# Side-chain swaps in a minibinder against the molybdopterin synthase sulfur carrier subunit

The target was the sulfur carrier subunit of molybdopterin synthase from Pseudomonadota, a small protein that donates sulfur during molybdenum cofactor synthesis.

Target sequence: MNHAVRILYFASLREHVGIAEEDLRIDAGTTVHHLLERLRARDSTWAQALGPSQRIMVSVNQELARPETPLGAGDEVAFFPPVTGG

Starting sequence of the 71-residue helical binder: PSEMEKIIQILKQIAGLTPIDKKHAEEISGSLSKAKTKKDRRALGKRTRKIAKELKSDDFWILGVLIRNIP

The two are predicted to dock like this:
Amino acid sequence: MNHAVRILYFASLREHVGIAEEDLRIDAGTTVHHLLERLRARDSTWAQALGPSQRIMVSVNQELARPETPLGAGDEVAFFPPVTGG
Amino acid sequence: PSEMEKIIQILKQIAGLTPIDKKHAEEISGSLSKAKTKKDRRALGKRTRKIAKELKSDDFWILGVLIRNIP
């Protein structure tokens, strides 16, 4: 149970990556940026869905987050598209 | 567009989906107009997230985060 986060995917992101949620172990010092890089590295679908050209909103425990935001065990991390897309 | 404008756009989108979604969207919109403090908006965001879980609604979940994070 150590150093795991709960990741949620919403709307077009959920549809693109094909899952709604997962638990993922993280190392101490992992930030939102590091998490995104790990997810992008899975395959081309993930790289496209979460790519740097994509406008992705991120929250950590219901607070809008920045790339530098650190992650801790038990955090809830949500990825969702910008609101202009519905 | 301001955070409030984004929230209003989502509420309009939700209101076009189903009658149940429309009812909840109207209730949230009314409560939002009365939410004058950061504490009020955090409480409304929490309530909106509860609705999102009950309805399994991505739109309401995202809305709850946005309402909570109004400056």

The site on the target comprised a hydrophobic strand surface (Phe10, Met57, Ala78 and Phe80), a loop from Gln62 to Leu64, and the C-terminal tail around Val83. Its charged residues included Arg14, Arg55, Glu63 and Glu76.

All structures, and all gains, losses and neutral effects, were computed rather than measured. Each variant was made from, and compared with, the best binder up to that point, termed the reference.

## 1. Arg49 to Asn

Swapping Arg49 to Asn in binder helix 3 was computed to be unfavorable. The arginine had rested against target Gln62 and formed a salt bridge with target Glu76. Asparagine is shorter and uncharged, so lost reach may have mattered, but the variant could not be placed reliably. The starting design remained the reference.

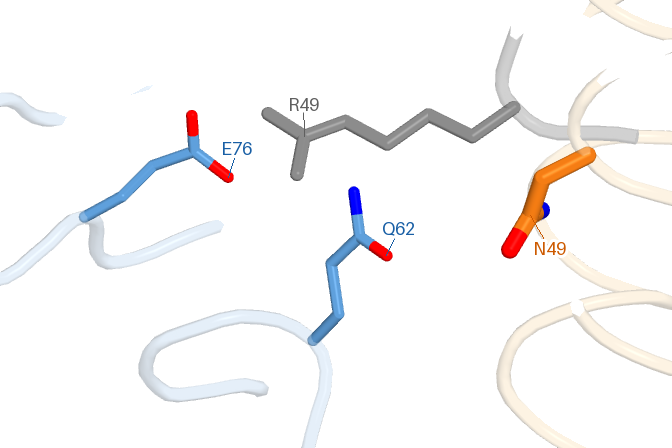
Binder Arg49 to Asn, with the old side chain in gray, the new one in orange, and target Gln62 and Glu76 in blue. Only one of the repeated predictions is pictured each time, with dashes for its possible hydrogen bonds; the description keeps to bonds found in a majority of the models.

## 2. Arg42 to Met and Asp58 to Leu

The calculation strongly disfavored Arg42 to Met in helix 3 combined with Asp58 to Leu in helix 4. Binder Arg42 had paired with target Glu63, while binder Asp58 had paired with target Arg14 and hydrogen-bonded to the backbone of target Ala11. Nonpolar side chains cannot supply these interactions. No dependable model of the complex emerged, and both swaps were dropped.

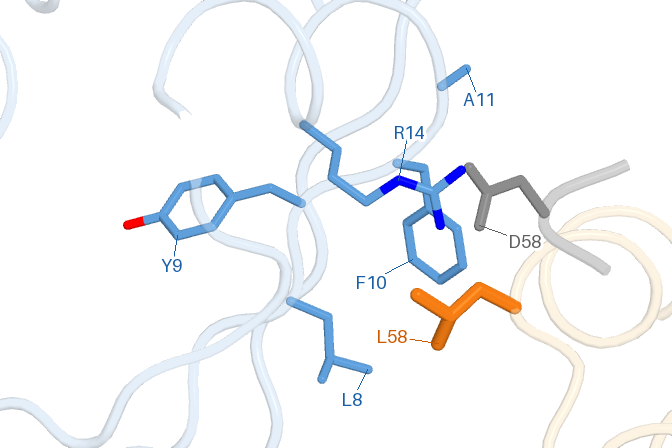
Binder Asp58 to Leu beside target Phe10, Ala11 and Arg14.

## 3. Trp61 to Val

Trp61 to Val, in helix 4, was disfavored by the calculation and was not kept. The tryptophan had lain across target Leu8, Phe10, Ala78 and Phe80. Valine probably covered too little of this hydrophobic surface, although its position was uncertain.

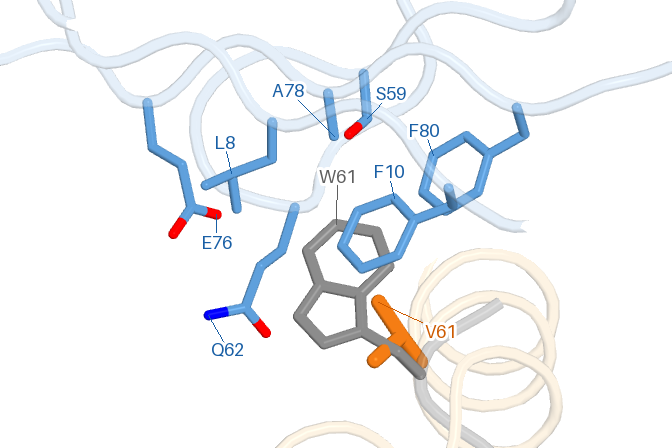
Binder Trp61 to Val facing target Leu8, Phe10, Ala78 and Phe80.

## 4. Gln13 to Val and Trp61 to Lys

Together, Gln13 to Val in helix 1 and Trp61 to Lys were computed to be highly unfavorable. Binder Gln13 had only grazed target Gly86, so the likelier cause was a charge replacing the aromatic ring over the target's hydrophobic strands. Without a trustworthy structure or separate swaps, this remained an inference. The reference was retained.

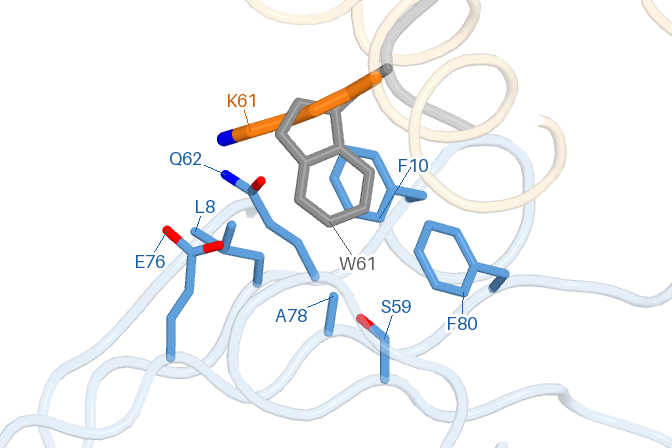
Binder Trp61 to Lys near target Phe10, Ala78 and Phe80.

## 5. Arg49 to Ala and Asp58 to Leu

The variant carrying Arg49 to Ala and Asp58 to Leu was disfavored by the calculation and set aside. It removed the binder's salt-bridge partners for target Glu76 and Arg14, and its own contacts could not be assigned. The penalty was smaller than in variant 2, which shared Leu58, suggesting that binder Arg42 was harder to replace than Arg49.

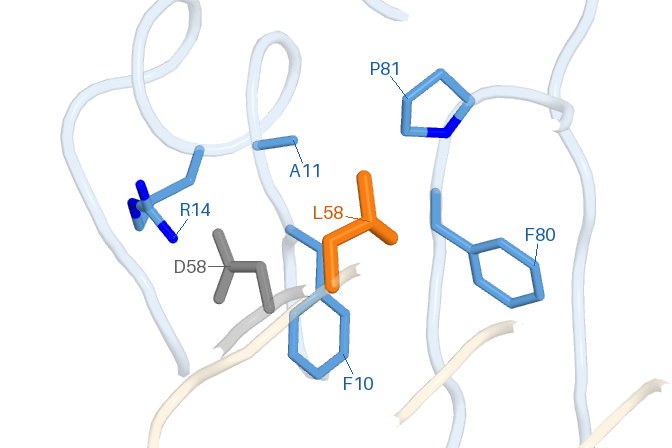
Binder Asp58 to Leu with target Phe10, Ala11, Arg14 and Phe80.

## 6. Ile62 to Val

Shortening Ile62 to Val in helix 4 was computed to be unfavorable, and isoleucine stayed. It had sat against the rings of target Phe10 and Phe80. The variant's orientation was unresolved, but sensitivity to the loss of a single carbon suggested a need for close fit.

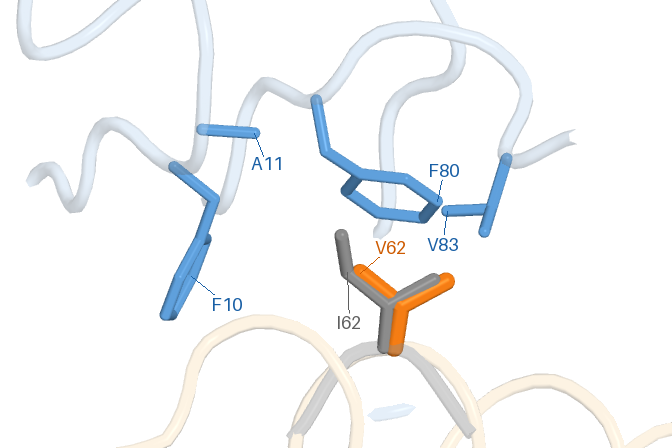
Binder Ile62 to Val next to target Phe10 and Phe80.

## 7. Gln13 to Gly

Gln13 to Gly was computed to be essentially neutral. The glutamine's marginal contact with target Gly86 gave way to no persistent contact, consistent with a side chain that contributed little in this design. The reference was unchanged.

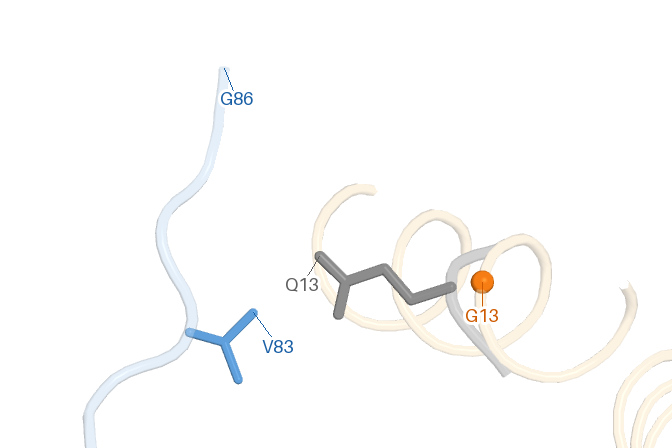
Binder Gln13 to Gly near target Val83 and Gly86.

## 8. Arg49 to Lys and Arg68 to Lys

The calculation disfavored Arg49 to Lys paired with Arg68 to Lys in helix 4. Both arginines had leaned on target Gln62, with salt bridges to target Glu76 and Glu63, respectively. Lysine keeps the charge but lacks the flat, hydrogen-bonding guanidinium group, so charge alone appeared insufficient at one or both positions. No reliable geometry was available to check this, and neither swap was kept.

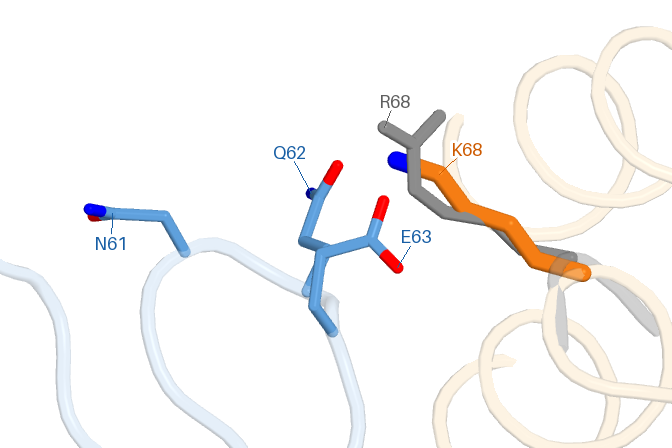
Binder Arg68 to Lys beside target Asn61, Gln62 and Glu63.

## 9. Lys6 to Gln

Lys6 to Gln, in helix 1, was strongly favored by the calculation. Lysine had simply rested on target Val83, whereas glutamine kept that contact and added a hydrogen bond to its backbone. Binder Glu3 also gained contact with target Leu64, and binder Gln9 with target Thr84. A neutral amide suits the exposed backbone of an extended tail and may have seated the whole helix better. This variant became the reference.

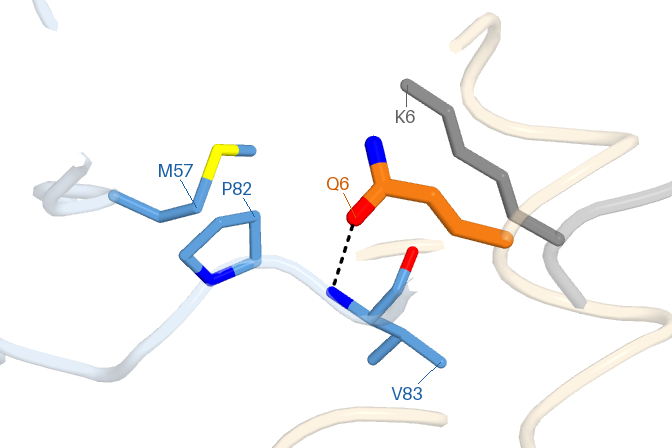
Binder Lys6 to Gln with target Met57, Pro82 and Val83.

## 10. Gln6 to Ile and Ile62 to Leu

Combining Gln6 to Ile with Ile62 to Leu was computed to be markedly unfavorable. Binder Ile6 still touched target Val83 but lost the backbone hydrogen bond, and binder Gln9 parted from target Thr84. Binder Leu62 kept target Phe80 while exchanging target Phe10 for Met57. Either swap could have been responsible. New contacts from binder Arg49 to target Glu76 and binder Val65 to target Gln62 did not compensate, and the reference stood.

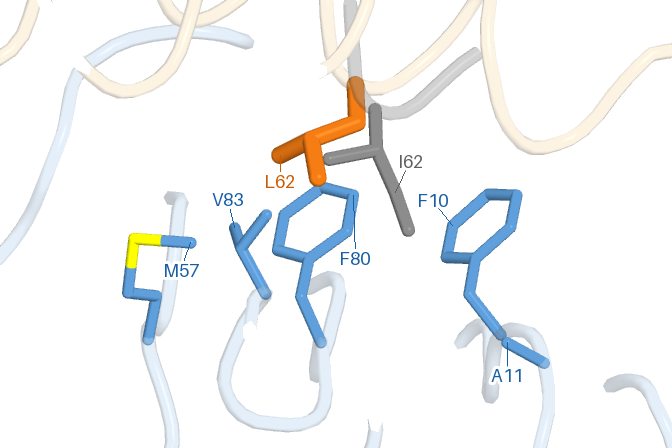
Binder Ile62 to Leu among target Phe10, Met57 and Phe80.

## 11. Gln6 to Met and Asp58 to Lys

Gln6 to Met with Asp58 to Lys was heavily disfavored by the calculation and discarded. Methionine lacks the amide that had bonded to the backbone of target Val83, and lysine put a positive charge where aspartate had paired with target Arg14. Both were plausible liabilities, but the modelled complex was too uncertain to interpret.

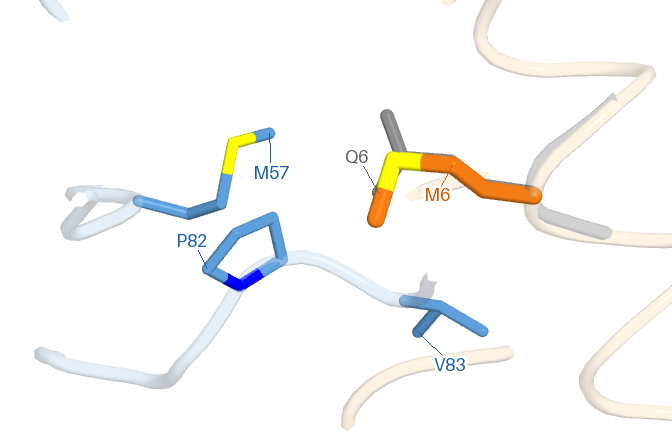
Binder Gln6 to Met, with the variant overlaid on the earlier design's pose, near target Met57, Pro82 and Val83.

## 12. Asn69 to Gly

A large unfavorable effect was computed for Asn69 to Gly, near the end of helix 4. The asparagine had hydrogen-bonded to the backbone of target Gln62 and Leu64 and nestled against target Glu63 and Leu64. Glycine merely brushed target Leu64. Losing this hold on the loop apparently outweighed a salt bridge gained between binder Arg49 and target Glu76, and glycine may also have loosened the helix. Asparagine was retained.

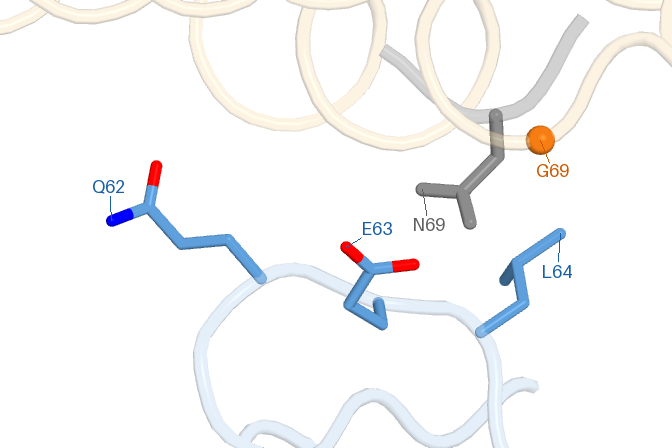
Binder Asn69 to Gly against target Gln62, Glu63 and Leu64.

## 13. Gln9 to Ile and Arg49 to Leu

Gln9 to Ile in helix 1, together with Arg49 to Leu, was computed to be favorable. Isoleucine lay along target Val83, Thr84 and Gly85, as glutamine had. In the reference, binder Arg49 had hydrogen-bonded to target Gln62 without bridging to target Glu76, and leucine gave up that bond while still touching the glutamine. Nonpolar packing may have suited these spots, but the contacts did not show which swap helped. Both entered the reference.

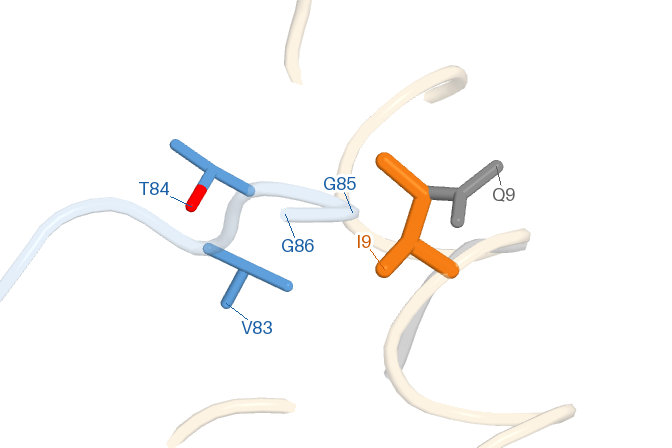
Binder Gln9 to Ile alongside target Val83, Thr84, Gly85 and Gly86.

## 14. Asn69 to Ser

The swap of Asn69 to Ser was disfavored by the calculation. Serine preserved the packing and backbone hydrogen bond with target Leu64 but lost the bond to target Gln62 and the contact with target Glu63. Binder Val65 gained contact with both of those residues. Serine seemed too short to span the loop as asparagine had, and it was not adopted.

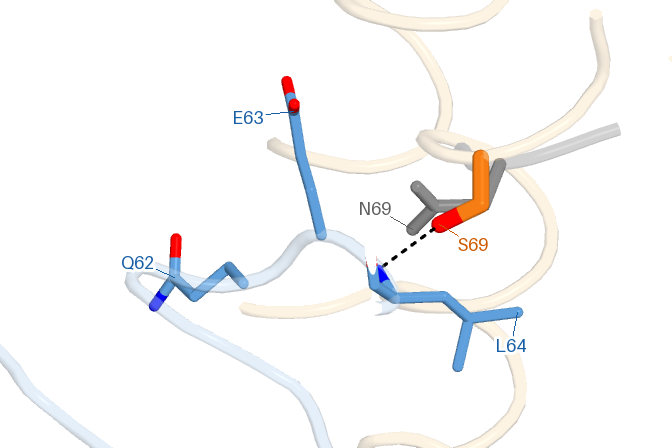
Binder Asn69 to Ser against target Gln62, Glu63 and Leu64.

## 15. Ile7 to Ala and Ile10 to Ala

The calculation favored Ile7 to Ala combined with Ile10 to Ala, both in helix 1. Binder position 7 had no lasting target contact before or after, and position 10 touched target Val83 with either side chain. Elsewhere, binder Ile62 picked up contact with target Phe10, and binder Val65 with target Gln62. Small, helix-forming alanines may have let the binder settle more closely, although neither swap was tested alone. The pair was carried into the reference.

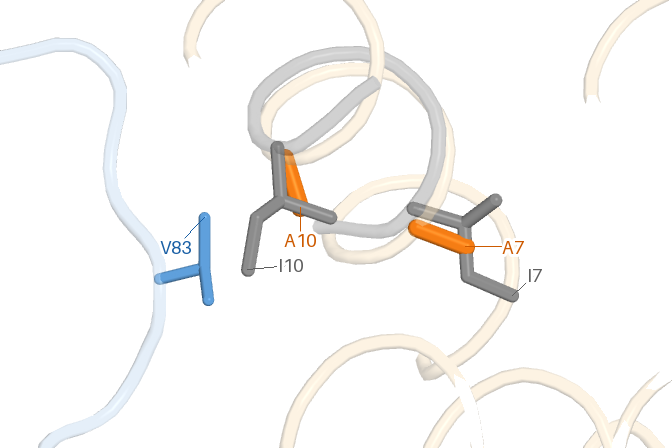
Binder Ile7 to Ala and Ile10 to Ala with target Val83.

## 16. Gln6 to Glu and Ile9 to His

Gln6 to Glu plus Ile9 to His was computed to be unfavorable. Glutamate kept the backbone bond to target Val83 and added a salt bridge with target Arg55, hydrogen bonding to target Thr84, and packing against target Pro82 and Thr84. Binder Leu66 also reached target Met57. However, histidine kept target Thr84 but not Val83, and binder Gln13 lost a hydrogen bond to the backbone of target Thr84. These losses, or the cost of burying a charge, may have outweighed the gains. The reference was kept.

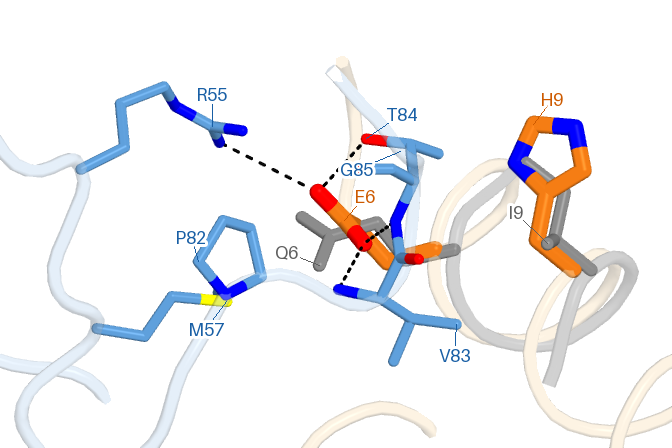
Binder Gln6 to Glu and Ile9 to His near target Arg55, Pro82, Val83 and Thr84.

## 17. Glu3 to Ala

The calculation was roughly indifferent to Glu3 to Ala, early in helix 1. Glutamate had rested against target Leu64, which alanine scarcely reached, so this contact appeared dispensable. Glutamate stayed in the reference.

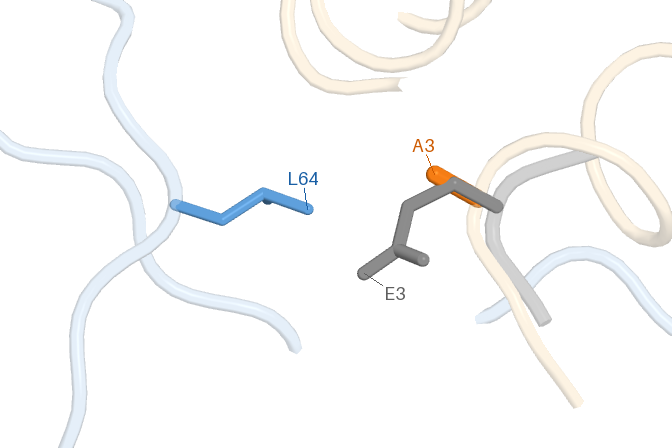
Binder Glu3 to Ala beside target Leu64.

## 18. Gln6 to His and Arg42 to Trp

Introducing Gln6 to His and Arg42 to Trp was computed to be strongly unfavorable. Histidine touched target Val83 without bonding to its backbone, and tryptophan found no stable partner. Target Glu63 lost its salt bridges to both binder Arg42 and Arg68. Binder Arg68 also shifted its hydrogen bond from the backbone of target Gln62 to the side chain, and binder Ile62 left target Phe10. The disturbance thus seemed to spread beyond the swapped positions, and neither swap was retained.

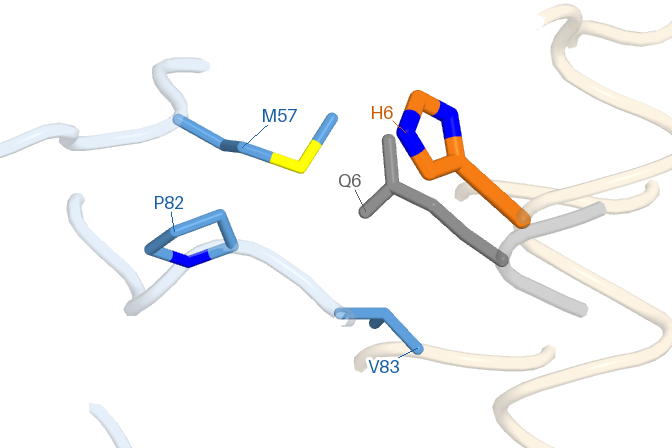
Binder Gln6 to His with target Met57, Pro82 and Val83.

## 19. Asp58 to Phe and Ile62 to Met

Asp58 to Phe with Ile62 to Met was sharply disfavored by the calculation. Binder Phe58 still met target Phe10 but lost the salt bridge to target Arg14 and all contact with target Ala11. Binder Met62 held target Phe80 but not Phe10. Hydrophobic bulk apparently could not substitute for the original polar bonds and close fit, though the swaps' effects were not separable. The reference was unchanged.

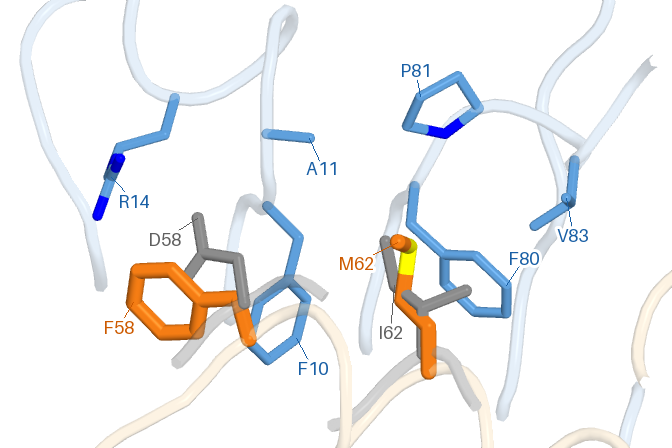
Binder Asp58 to Phe and Ile62 to Met near target Phe10, Ala11, Arg14 and Phe80.

## The best design and the target's predicted preferences

Variant 15 was the best overall and was strongly favored over the start by the calculation, with a confidently predicted interface. It carried Lys6 to Gln, Ile7 to Ala, Gln9 to Ile, Ile10 to Ala and Arg49 to Leu.

Final sequence: PSEMEQAIIALKQIAGLTPIDKKHAEEISGSLSKAKTKKDRRALGKRTLKIAKELKSDDFWILGVLIRNIP

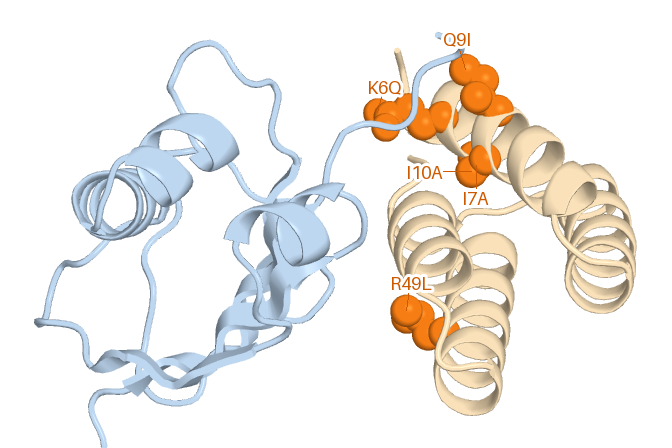
The whole final complex, with the target in pale blue, the binder in pale orange, and side chains that differ from the start as orange spheres.

The predictions favored a binder whose helix 4 covered the target's strands with a large aromatic residue at position 61 and a closely fitting isoleucine at 62. Around this hydrophobic center they favored specific polar partners: binder Asp58 for target Arg14 and the Ala11 backbone, binder Asn69 for the backbone of target Gln62 and Leu64, and binder Arg42 and Arg68 for target Glu63. The evidence for binder positions 42, 58 and 68 came only from paired swaps.

Along the target's tail, the clearest predicted gain came from a neutral amide at binder position 6, bonded to the backbone of target Val83. Binder Ile9 with Leu49, and Ala7 with Ala10, were favored as pairs, while positions 3 and 13 tolerated smaller residues where tested alone.

The predictions argued against shrinking binder positions 61, 62 or 69. Variants that replaced binder Gln6, removed the charge of Arg42, or put a nonpolar or positive residue at position 58 were also disfavored. Overall, the calculation preferred snug nonpolar packing on the strands, flanked by polar side chains able to reach the target's backbone and charges.